Scientist: The target is a Bacillaceae protein known as group-specific protein. The site in question combines helices, strands and loops, and the starting design is a 68-residue minibinder.

Target sequence: MFDPTVFENLKVVIEGALYDLDLEGKIVIIDRQDQVDLAKMGRHYHITFRDKSIDQIHTYIDLKMDLDNLVTELRDEEGNPGCVLEIGFVFKLESLDNCPMIQQILTTIWGETRGIQQEISFQYGSQDQYICNNKIVFHRLIHEDHIDDLLEMIDYIIDSIHQLHKVIL

Starting binder: SRRLRRLYRRRYRAMLRYIEARLRGEELDEELKEELVRDVRRVLRDFGVEDEYEVYIEGDTFIIRRLR

Structure prediction before any mutation:
Amino acid sequence: MFDPTVFENLKVVIEGALYDLDLEGKIVIIDRQDQVDLAKMGRHYHITFRDKSIDQIHTYIDLKMDLDNLVTELRDEEGNPGCVLEIGFVFKLESLDNCPMIQQILTTIWGETRGIQQEISFQYGSQDQYICNNKIVFHRLIHEDHIDDLLEMIDYIIDSIHQLHKVIL
Amino acid sequence: SRRLRRLYRRRYRAMLRYIEARLRGEELDEELKEELVRDVRRVLRDFGVEDEYEVYIEGDTFIIRRLR
């Protein structure tokens, strides 16, 4: 008898890797939430952190598992249950002039097969401060056999933070 | 760590009853939602970490927020 573990195993791997970096003094973990949508029974893990020396960029990792993948695992059905992964780099800009450069930096690091989506928000009347969420979108589910890829992903995240910092100074 | 994995498995197991009820088409009324919160808090208490977490429901979202 097995508990469904795909979500929990991926969550533990991600949180453990980030916690190790926090203990080493390389990053600061800001927030951690584990959520269940009680209407749809979706799972959502959200962790936010920053580089120890860079206050301007807050980074998050979202891990989500929907009901269909949970049912596949619970019933031991044919299929490969997995999770949706999203990464976001959140910072303020005073103008949008550097958004094309930001797009190019992230495309270079993450490759052309990932989606790079820049979500920009501002309060009307305060158009000298934009909040930019720069999302890395994976167009496939993440499965338990991708754990080594998740650990490698952490290095790409750290590199992204450092290269983005150079542009937003 | 091994202890963090045990905590997460125990929390997930405490939630399974409510996940399975929803899979059967049962809606979670306010009494069951309160019971879910209490069951998860009990697991955190058994691991000695209850004060490191907030556990609550906001609308139809069950939230476990780690404070440390």
């Amino acid at each position: 008898m097995f508990d469904p573990t795909v979500f929990e195993n991926l969550k533990v791997v991600i949180e453990g890797a980030l916690y190790d970096l926090d203990l080493e003094g390389k990053i600061v973990i800001i927030d951690r939430q584990d959520q269940v949508d009680l209407a749809k029974m979706g799972r959502h893990y959200h962790i936010t952190f920053r580089d120890k020396s860079i206050d301007q960029i807050h980074t998050y990792i979202d891990l989500k598992m929907d009901l269909d993948n949970l049912v596949t695992e619970l019933r031991d059905e044919e299929g490969n249950p997995g999770c949706v992964l999203e990464i976001g780099f959140v910072f303020k800009l005073e103008s949008l002039d550097n958004c094309p450069m930001i797009q190019q930096i992230l495309t270079t690091i993450w490759g052309e097969t990932r989606g790079i989506q820049q979500e920009i928000s501002f309060q009307y009347g305060s158009q000298d401060q934009y909040i930019c969420n720069n999302k890395i979108v994976f167009h496939r589910l993440i499965h338990e056999d991708h754990i080594d890829d998740l650990l490698e992903m952490i290095d790409y995240i750290i590199d992204s933070i450092h290269q983005l910092h150079k542009v937003i100074l | 760590s091994r202890r963090l994995r045990r905590l997460y498995r125990r929390r997930y197991r405490a939630m399974l009853r409510y996940i399975e009820a929803r899979l059967r088409g049962e809606e979670l009324d306010e009494e069951l939602k309160e019971e879910l919160v209490r069951d998860v808090r009990r697991v955190l208490r058994d691991f000695g970490v209850e004060d490191e977490y907030e556990v609550y429901i906001e609308g139809d979202t069950f939230i476990i927020r780690r404070l440390r």

Colleague: All structures and binding effects here are computed predictions, not experimental findings. The starting binder has no reliable placement on the target, so its contacts are unknown. Each variant is compared with the parent sequence, the best design so far.

Scientist: In the binder's first helix, is the variant with Tyr12 to Trp and Ile19 to Leu going to bind worse?

Colleague: Yes, it is predicted to. It has no reliable placement either, so contacts cannot explain why.

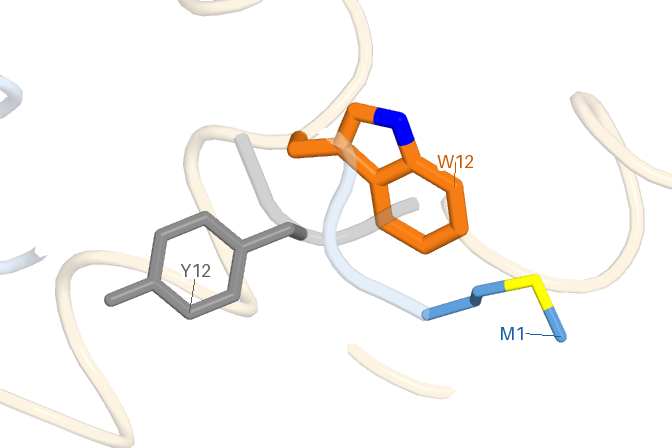
Tyr12 to Trp near target Met1, with the old binder overlaid on the new pose, the old side chain gray, the new orange and target residues blue. Each close-up shows one of several predicted models, with close polar atoms joined by dashes; the description keeps to bonds found in a majority of the models.

Scientist: Is it a worse binder after Arg22 to Lys in the first helix and Arg65 to Met in the second strand?

Colleague: Yes, modelled binding is worse. One change keeps a positive charge and the other removes one, but the pose remains uncertain.

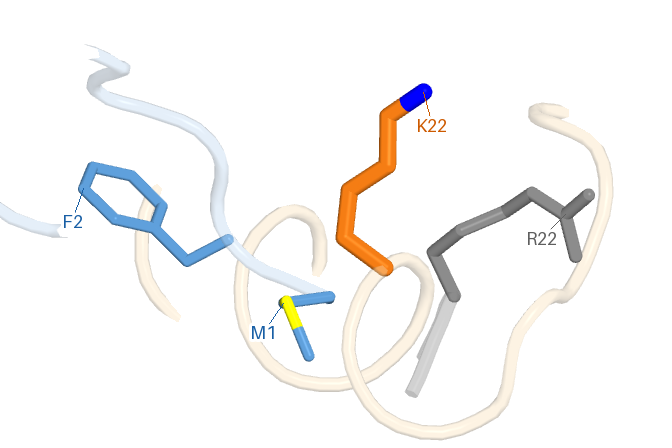
Arg22 to Lys, overlaid on the new pose, with target Met1 and Phe2.

Scientist: Would Leu16 to Val, Ile19 to Phe and Arg22 to Ile in the first helix, plus terminal Arg68 to Glu, be a step backward?

Colleague: Yes, predicted binding worsens. Reshaping the helix this way yields no dependable pose.

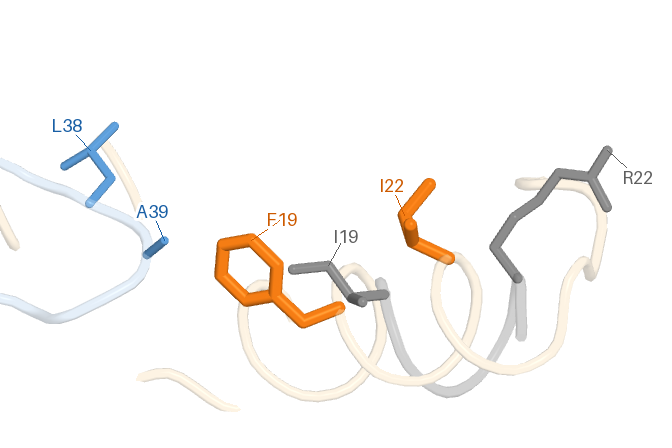
Ile19 to Phe and Arg22 to Ile, overlaid, with target Leu38 and Ala39.

Scientist: Are Arg11 to Val and Arg13 to Lys, in the first helix, likely to make the binder stickier?

Colleague: No, it is predicted to be about unchanged, with its placement still unsettled. The parent sequence stays.

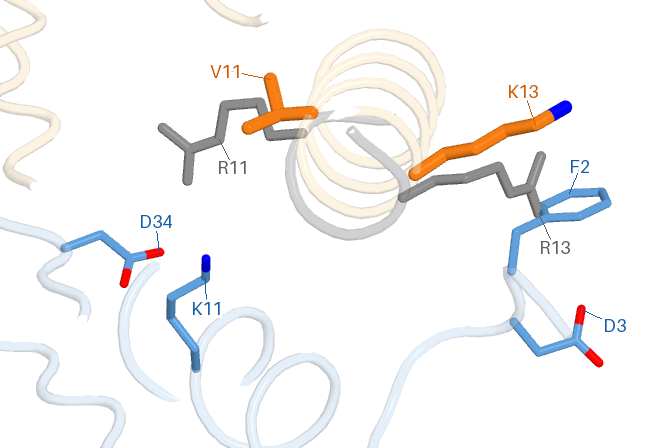
Arg11 to Val and Arg13 to Lys with target Phe2, Asp3, Lys11 and Asp34.

Scientist: Does affinity improve with first-helix Arg5 to Gln and Arg22 to Trp, loop Leu28 to Asn, and second-strand Ile64 to His?

Colleague: No, computed affinity drops. Two hydrophobic side chains turn polar, but there are no trustworthy contacts to suggest a cause.

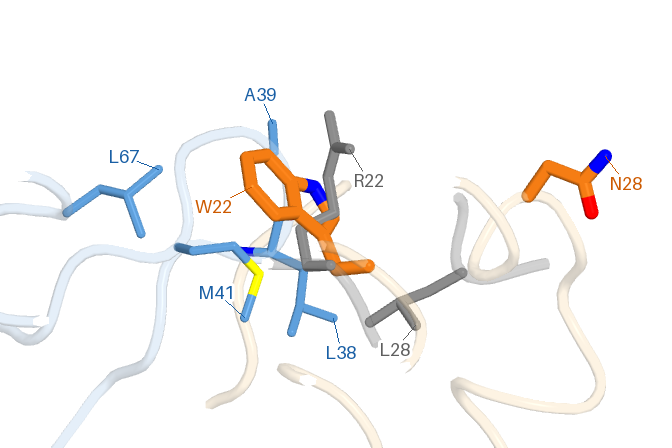
Arg22 to Trp and Leu28 to Asn with target Leu38, Ala39, Met41 and Leu67.

Scientist: Is the variant with Tyr12 to Ile and Arg68 to Glu going to bind worse?

Colleague: Yes, that is the prediction, again without a clear position on the target.

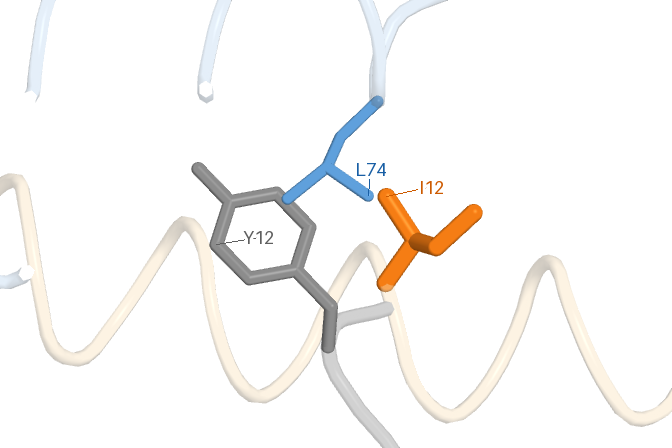
Tyr12 to Ile, overlaid, with target Leu74.

Scientist: Is it a worse binder after Tyr12 to Gln, second-strand Ile63 to Tyr and Arg65 to Leu, and Leu67 to Tyr in the tail?

Colleague: Yes, it is expected to bind worse. The pose is too doubtful to interpret.

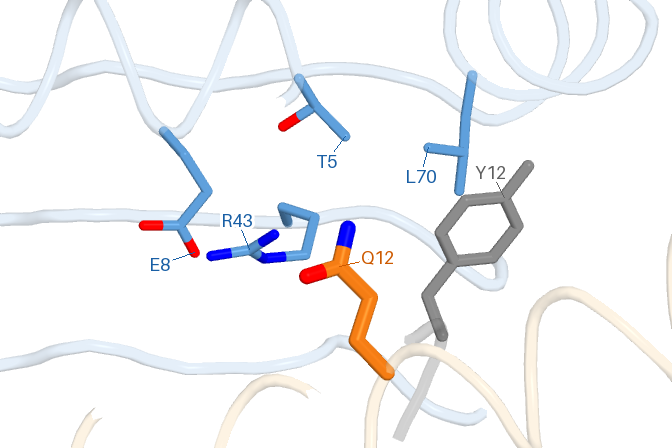
Tyr12 to Gln, overlaid, with target Thr5, Glu8, Arg43 and Leu70.

Scientist: Would Arg10 to Glu and Met15 to Ile, both in the first helix, be a step backward?

Colleague: No, a predicted step forward, and this becomes the parent sequence. The binder now has a defined pose, with Ile15 against target Val36 and Glu10 making no lasting contact. The stiffer, branched isoleucine may fit that valine well, while glutamate may ease repulsion within an arginine-rich helix. Either could be responsible.

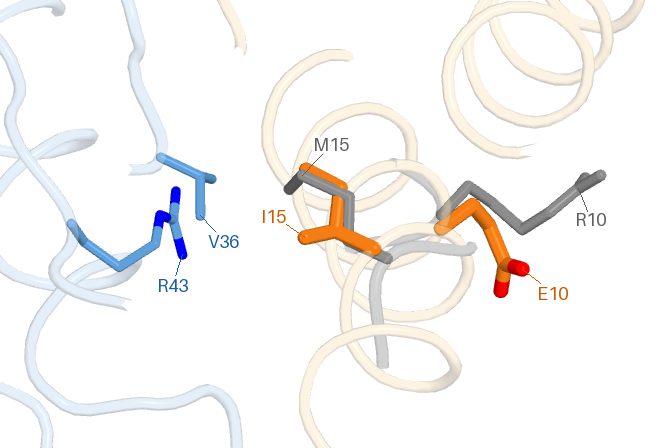
Met15 to Ile and Arg10 to Glu with target Val36 and Arg43.

Scientist: Binder Tyr12 touches target Glu8 and Arg43, and second-strand Thr61 touches target Gln35. Are Tyr12 to Trp and Thr61 to Ile likely to make it stickier?

Colleague: Yes, far stickier by prediction, and both carry forward. Trp12 meets target Pro4, Thr5, Arg43 and Leu70, and Ile61 spans target Gln35 and Asp37. Other contacts shift, including binder Leu23 moving from target Leu67 to Met41. The larger side chains probably bury more surface. Trp12 fared worse earlier alongside Leu19, so context seems to matter.

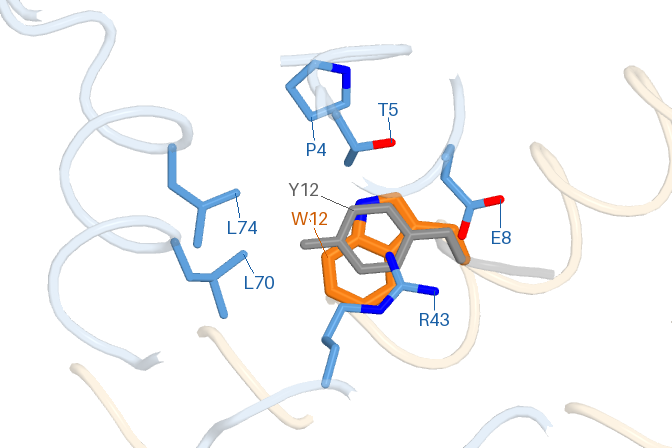
Tyr12 to Trp with target Pro4, Thr5, Glu8, Arg43, Leu70 and Leu74.

Scientist: Binder Arg13 has no stable contact, Leu16 touches target Leu74, Ile63 touches target Gln35, and Arg65 forms a salt bridge with target Asp31. Do Arg13 to Leu, Leu16 to Phe, Ile63 to Glu and Arg65 to His improve affinity?

Colleague: No, predicted affinity drops sharply and the pose becomes unreliable. Phenylalanine may crowd the interface, and a more negative strand may suit the target's acidic strand poorly.

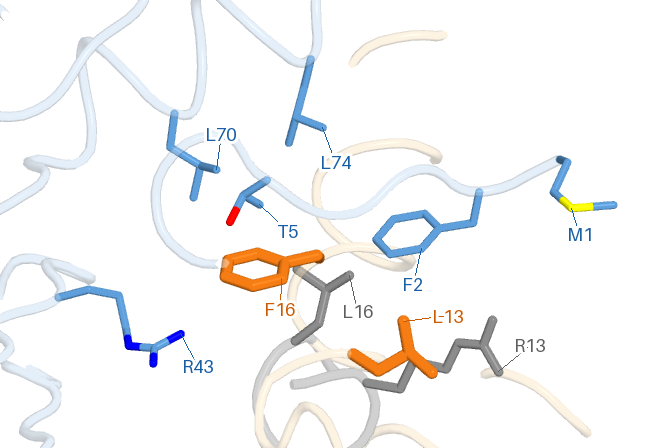
Leu16 to Phe and Arg13 to Leu with target residues including Phe2, Leu70 and Leu74.

Scientist: Binder Arg11 pairs with target Asp34 but lies near the target's positive Lys11. Second-strand Phe62 touches target Val36 and Leu38. Is the variant with Arg11 to Gln and Phe62 to Leu going to bind worse?

Colleague: No, it is modelled to bind better and becomes the parent sequence. Gln11 has no persistent contact, while Leu62 keeps the packing and backbone hydrogen bond with target Val36. Binder Arg5 gains a hydrogen bond to target Asn9. Relief from repulsion may outweigh the lost salt bridge, or leucine may simply fit more easily.

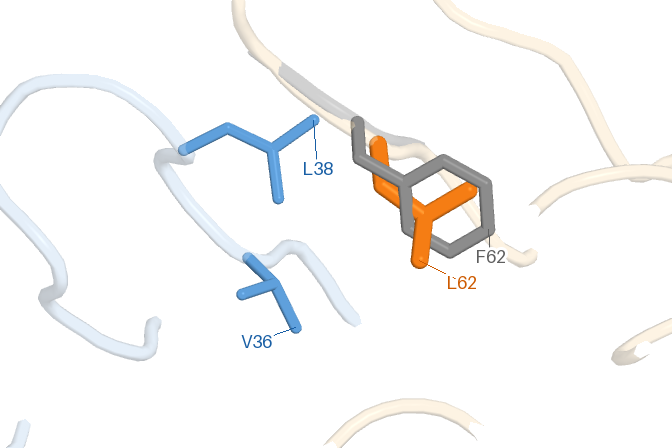
Phe62 to Leu with target Val36 and Leu38.

Scientist: Binder Leu62 sits on target Val36, and Arg68 grazes target Tyr19 and Arg32. Is it a worse binder after Leu62 to His and Arg68 to Lys?

Colleague: Yes, far worse in the predictions. His62 keeps the backbone bond but packs against target Leu38 instead of Val36, and Lys68 only brushes target Arg32. A polar ring in this hydrophobic patch seems the likelier cause.

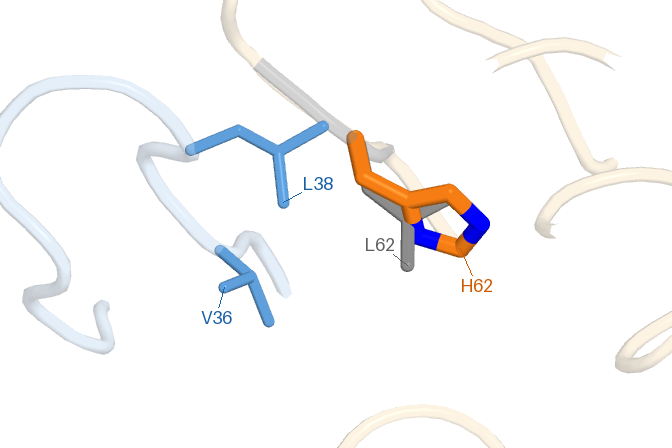
Leu62 to His with target Val36 and Leu38.

Scientist: Binder Arg22 hydrogen-bonds to the target's Leu38 backbone and touches its Met41. Binder Arg66 forms a salt bridge with target Glu15 and lies against its Tyr19 and Arg32. Would Arg22 to Thr and Arg66 to Gln be a step backward?

Colleague: Yes, predicted binding worsens greatly. Thr22 still touches target Met41 and Gln66 hydrogen-bonds to target Arg32, but the links to Leu38, Glu15 and Tyr19 disappear. Shorter, neutral side chains probably lack the necessary reach and charge.

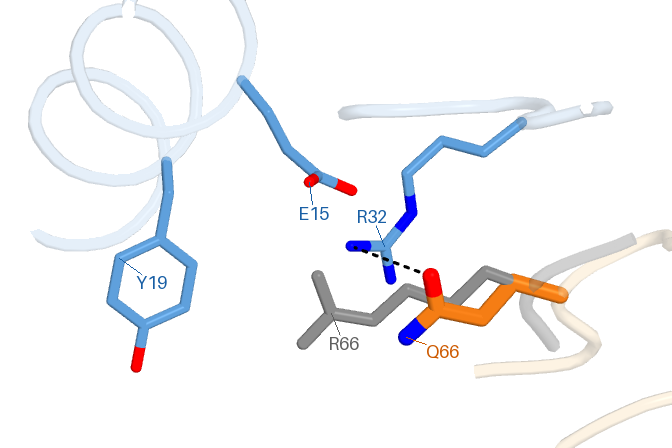
Arg66 to Gln with target Glu15, Tyr19 and Arg32.

Scientist: Binder Arg13 now rests on target Phe2, and Ile63 on target Gln35. Are Arg13 to Ile and Ile63 to Gln likely to make it stickier?

Colleague: No, it is expected to be less sticky. Ile13 hardly reaches Phe2, while Gln63 keeps Gln35 and adds a hydrogen bond to target Gln33. That bond competes with water and may not repay the weaker packing at Phe2 or the loss of a strand-favoring isoleucine.

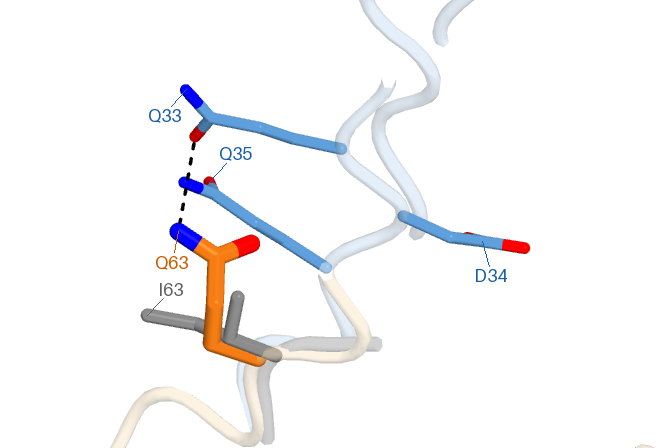
Ile63 to Gln with target Gln33, Asp34 and Gln35.

Scientist: Binder Gln11 has no regular partner, while Ile61 touches target Gln35 and Asp37. Do the reversions Gln11 to Arg and Ile61 to Thr improve affinity?

Colleague: No, computed affinity falls steeply. Arg11 regains target Asp34 but again approaches Lys11, Thr61 loses target Asp37, and binder Arg66 loses target Glu15 and Tyr19. Since Trp12 remains, it apparently cannot carry the interface alone.

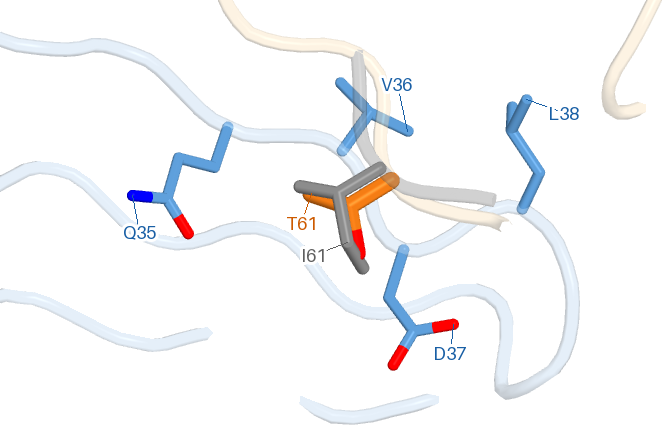
Ile61 to Thr with target Gln35, Val36, Asp37 and Leu38.

Scientist: First-helix Arg9 touches target Pro4, while the binder's second-helix Glu30, Leu44 and Asp46 make no consistent contact. Is the variant with Arg9 to Ala, Glu30 to Pro, Leu44 to Asn and Asp46 to Glu going to bind worse?

Colleague: No, better by prediction, and all four carry forward. Ala9 still touches Pro4, and binder Arg5 loses its bond to target Asn9. The contacts do not explain the gain, which might come from the binder's own fold.

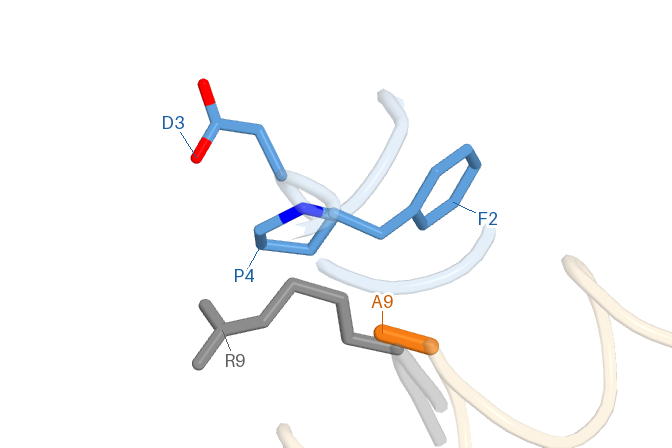
Arg9 to Ala with target Phe2, Asp3 and Pro4.

Scientist: Binder Trp12 now touches target Phe2, Glu8, Val36, Arg43 and Leu70. Ala9 meets target Pro4, Ile15 target Val36, and Ile61 target Gln35 and Asp37. Is it a worse binder after Ala9 to Arg, Trp12 to Tyr, Ile15 to Met and Ile61 to Thr?

Colleague: Yes, modelled binding is far worse. Tyr12 reaches only target Pro4, Thr5 and Glu8. Arg9 skims Pro4, Met15 keeps Val36, and Thr61 loses Asp37. Binder Leu16 also leaves target Leu74, suggesting a broad loosening of hydrophobic packing.

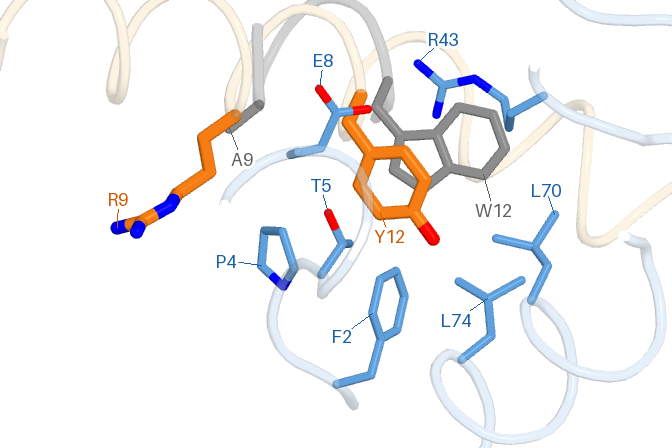
Trp12 to Tyr and Ala9 to Arg with target residues including Phe2, Pro4, Glu8, Arg43 and Leu70.

Scientist: Binder Arg22 bonds to the backbone of target Leu38, a residue that second-helix Leu36 also touches. Would Arg22 to Lys and Leu36 to Val be a step backward?

Colleague: Yes, predicted binding worsens. Lys22 lies against target Ala39 and Met41 without that bond, and the binder's shorter Val36 loses steady contact. Positive charge alone seems insufficient at position 22, though either change could be responsible.

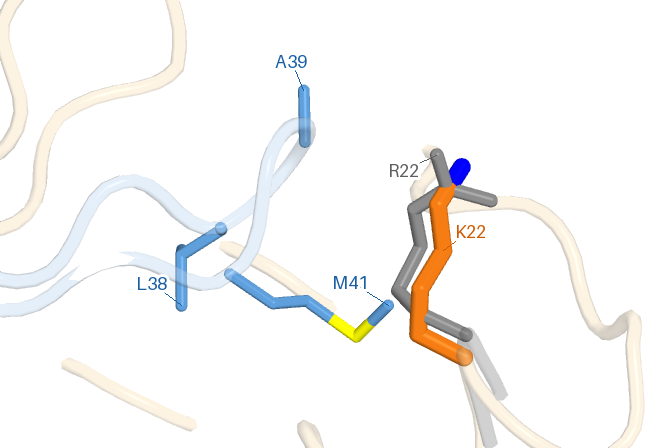
Arg22 to Lys with target Leu38, Ala39 and Met41.

Scientist: Binder Ala9, Trp12 and Ile15 have the contacts already described, and second-helix Leu32 has no stable one. Are Ala9 to Arg, Trp12 to Tyr, Ile15 to Met and Leu32 to Val likely to make it stickier?

Colleague: No, it is predicted to be less sticky. Arg9 gains a salt bridge to target Asp3 and Met15 keeps target Val36, but Tyr12 touches only target Glu8 and Arg43, and binder Leu16 loses target Phe2 and Leu74. The decline is milder than when these reversions came with Thr61, which suggests Ile61 matters.

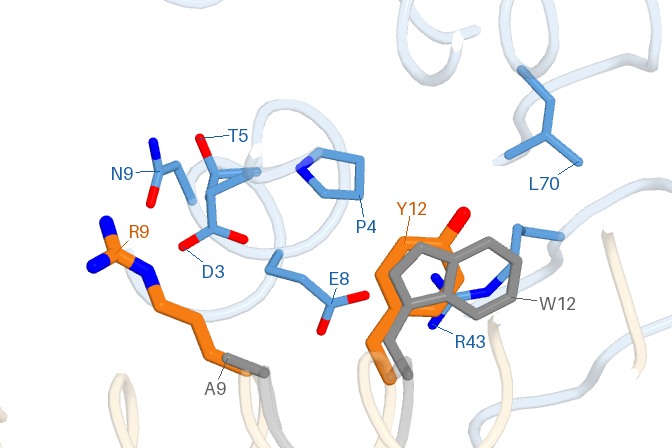
Trp12 to Tyr and Ala9 to Arg with target residues including Asp3, Pro4, Glu8, Arg43 and Leu70.

Scientist: Which design is best overall?

Colleague: The variant that introduces Ala9, Pro30, Asn44 and Glu46, which also inherits Glu10, Gln11, Trp12, Ile15, Ile61 and Leu62. Its interface is confidently modelled, and its predicted binding is far better than the starting binder's.

Final binder: SRRLRRLYAEQWRAILRYIEARLRGEELDPELKEELVRDVRRVNREFGVEDEYEVYIEGDILIIRRLR

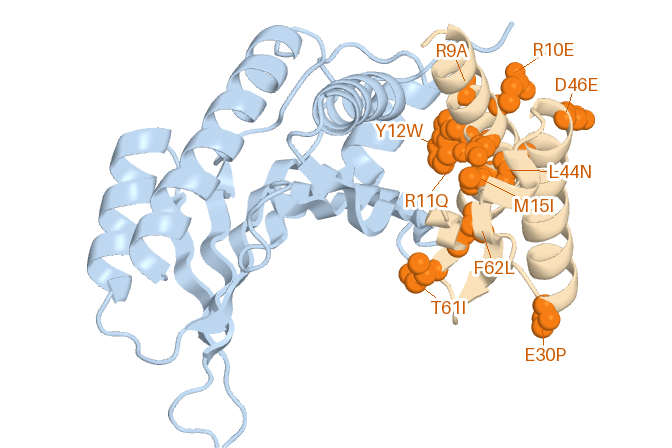
The final complex, with the target pale blue, the binder pale orange and side chains that differ from the start as orange spheres.

Scientist: What does this target want from a binder?

Colleague: The predictions favor a helix that supplies hydrophobic packing, plus a strand whose backbone pairs with target Arg32, Asp34 and Val36. On the helix, they favor a large aromatic Trp12 reaching target Phe2 and Leu70, aliphatic Ile15 and Leu16 against target Val36 and Leu74, and Arg22 bonding to the target's Leu38 backbone. On the strand, they favor aliphatic residues at 61 to 63, then Arg65 and Arg66 to pair with target Asp31 and Glu15.

They disfavor polar replacements at binder positions 61 to 63, shorter side chains in place of those three arginines, and possibly a positive charge near target Lys11. An added salt bridge or hydrogen bond does not appear to make up for lost packing. Because every variant combines changes, each single-position preference remains an inference.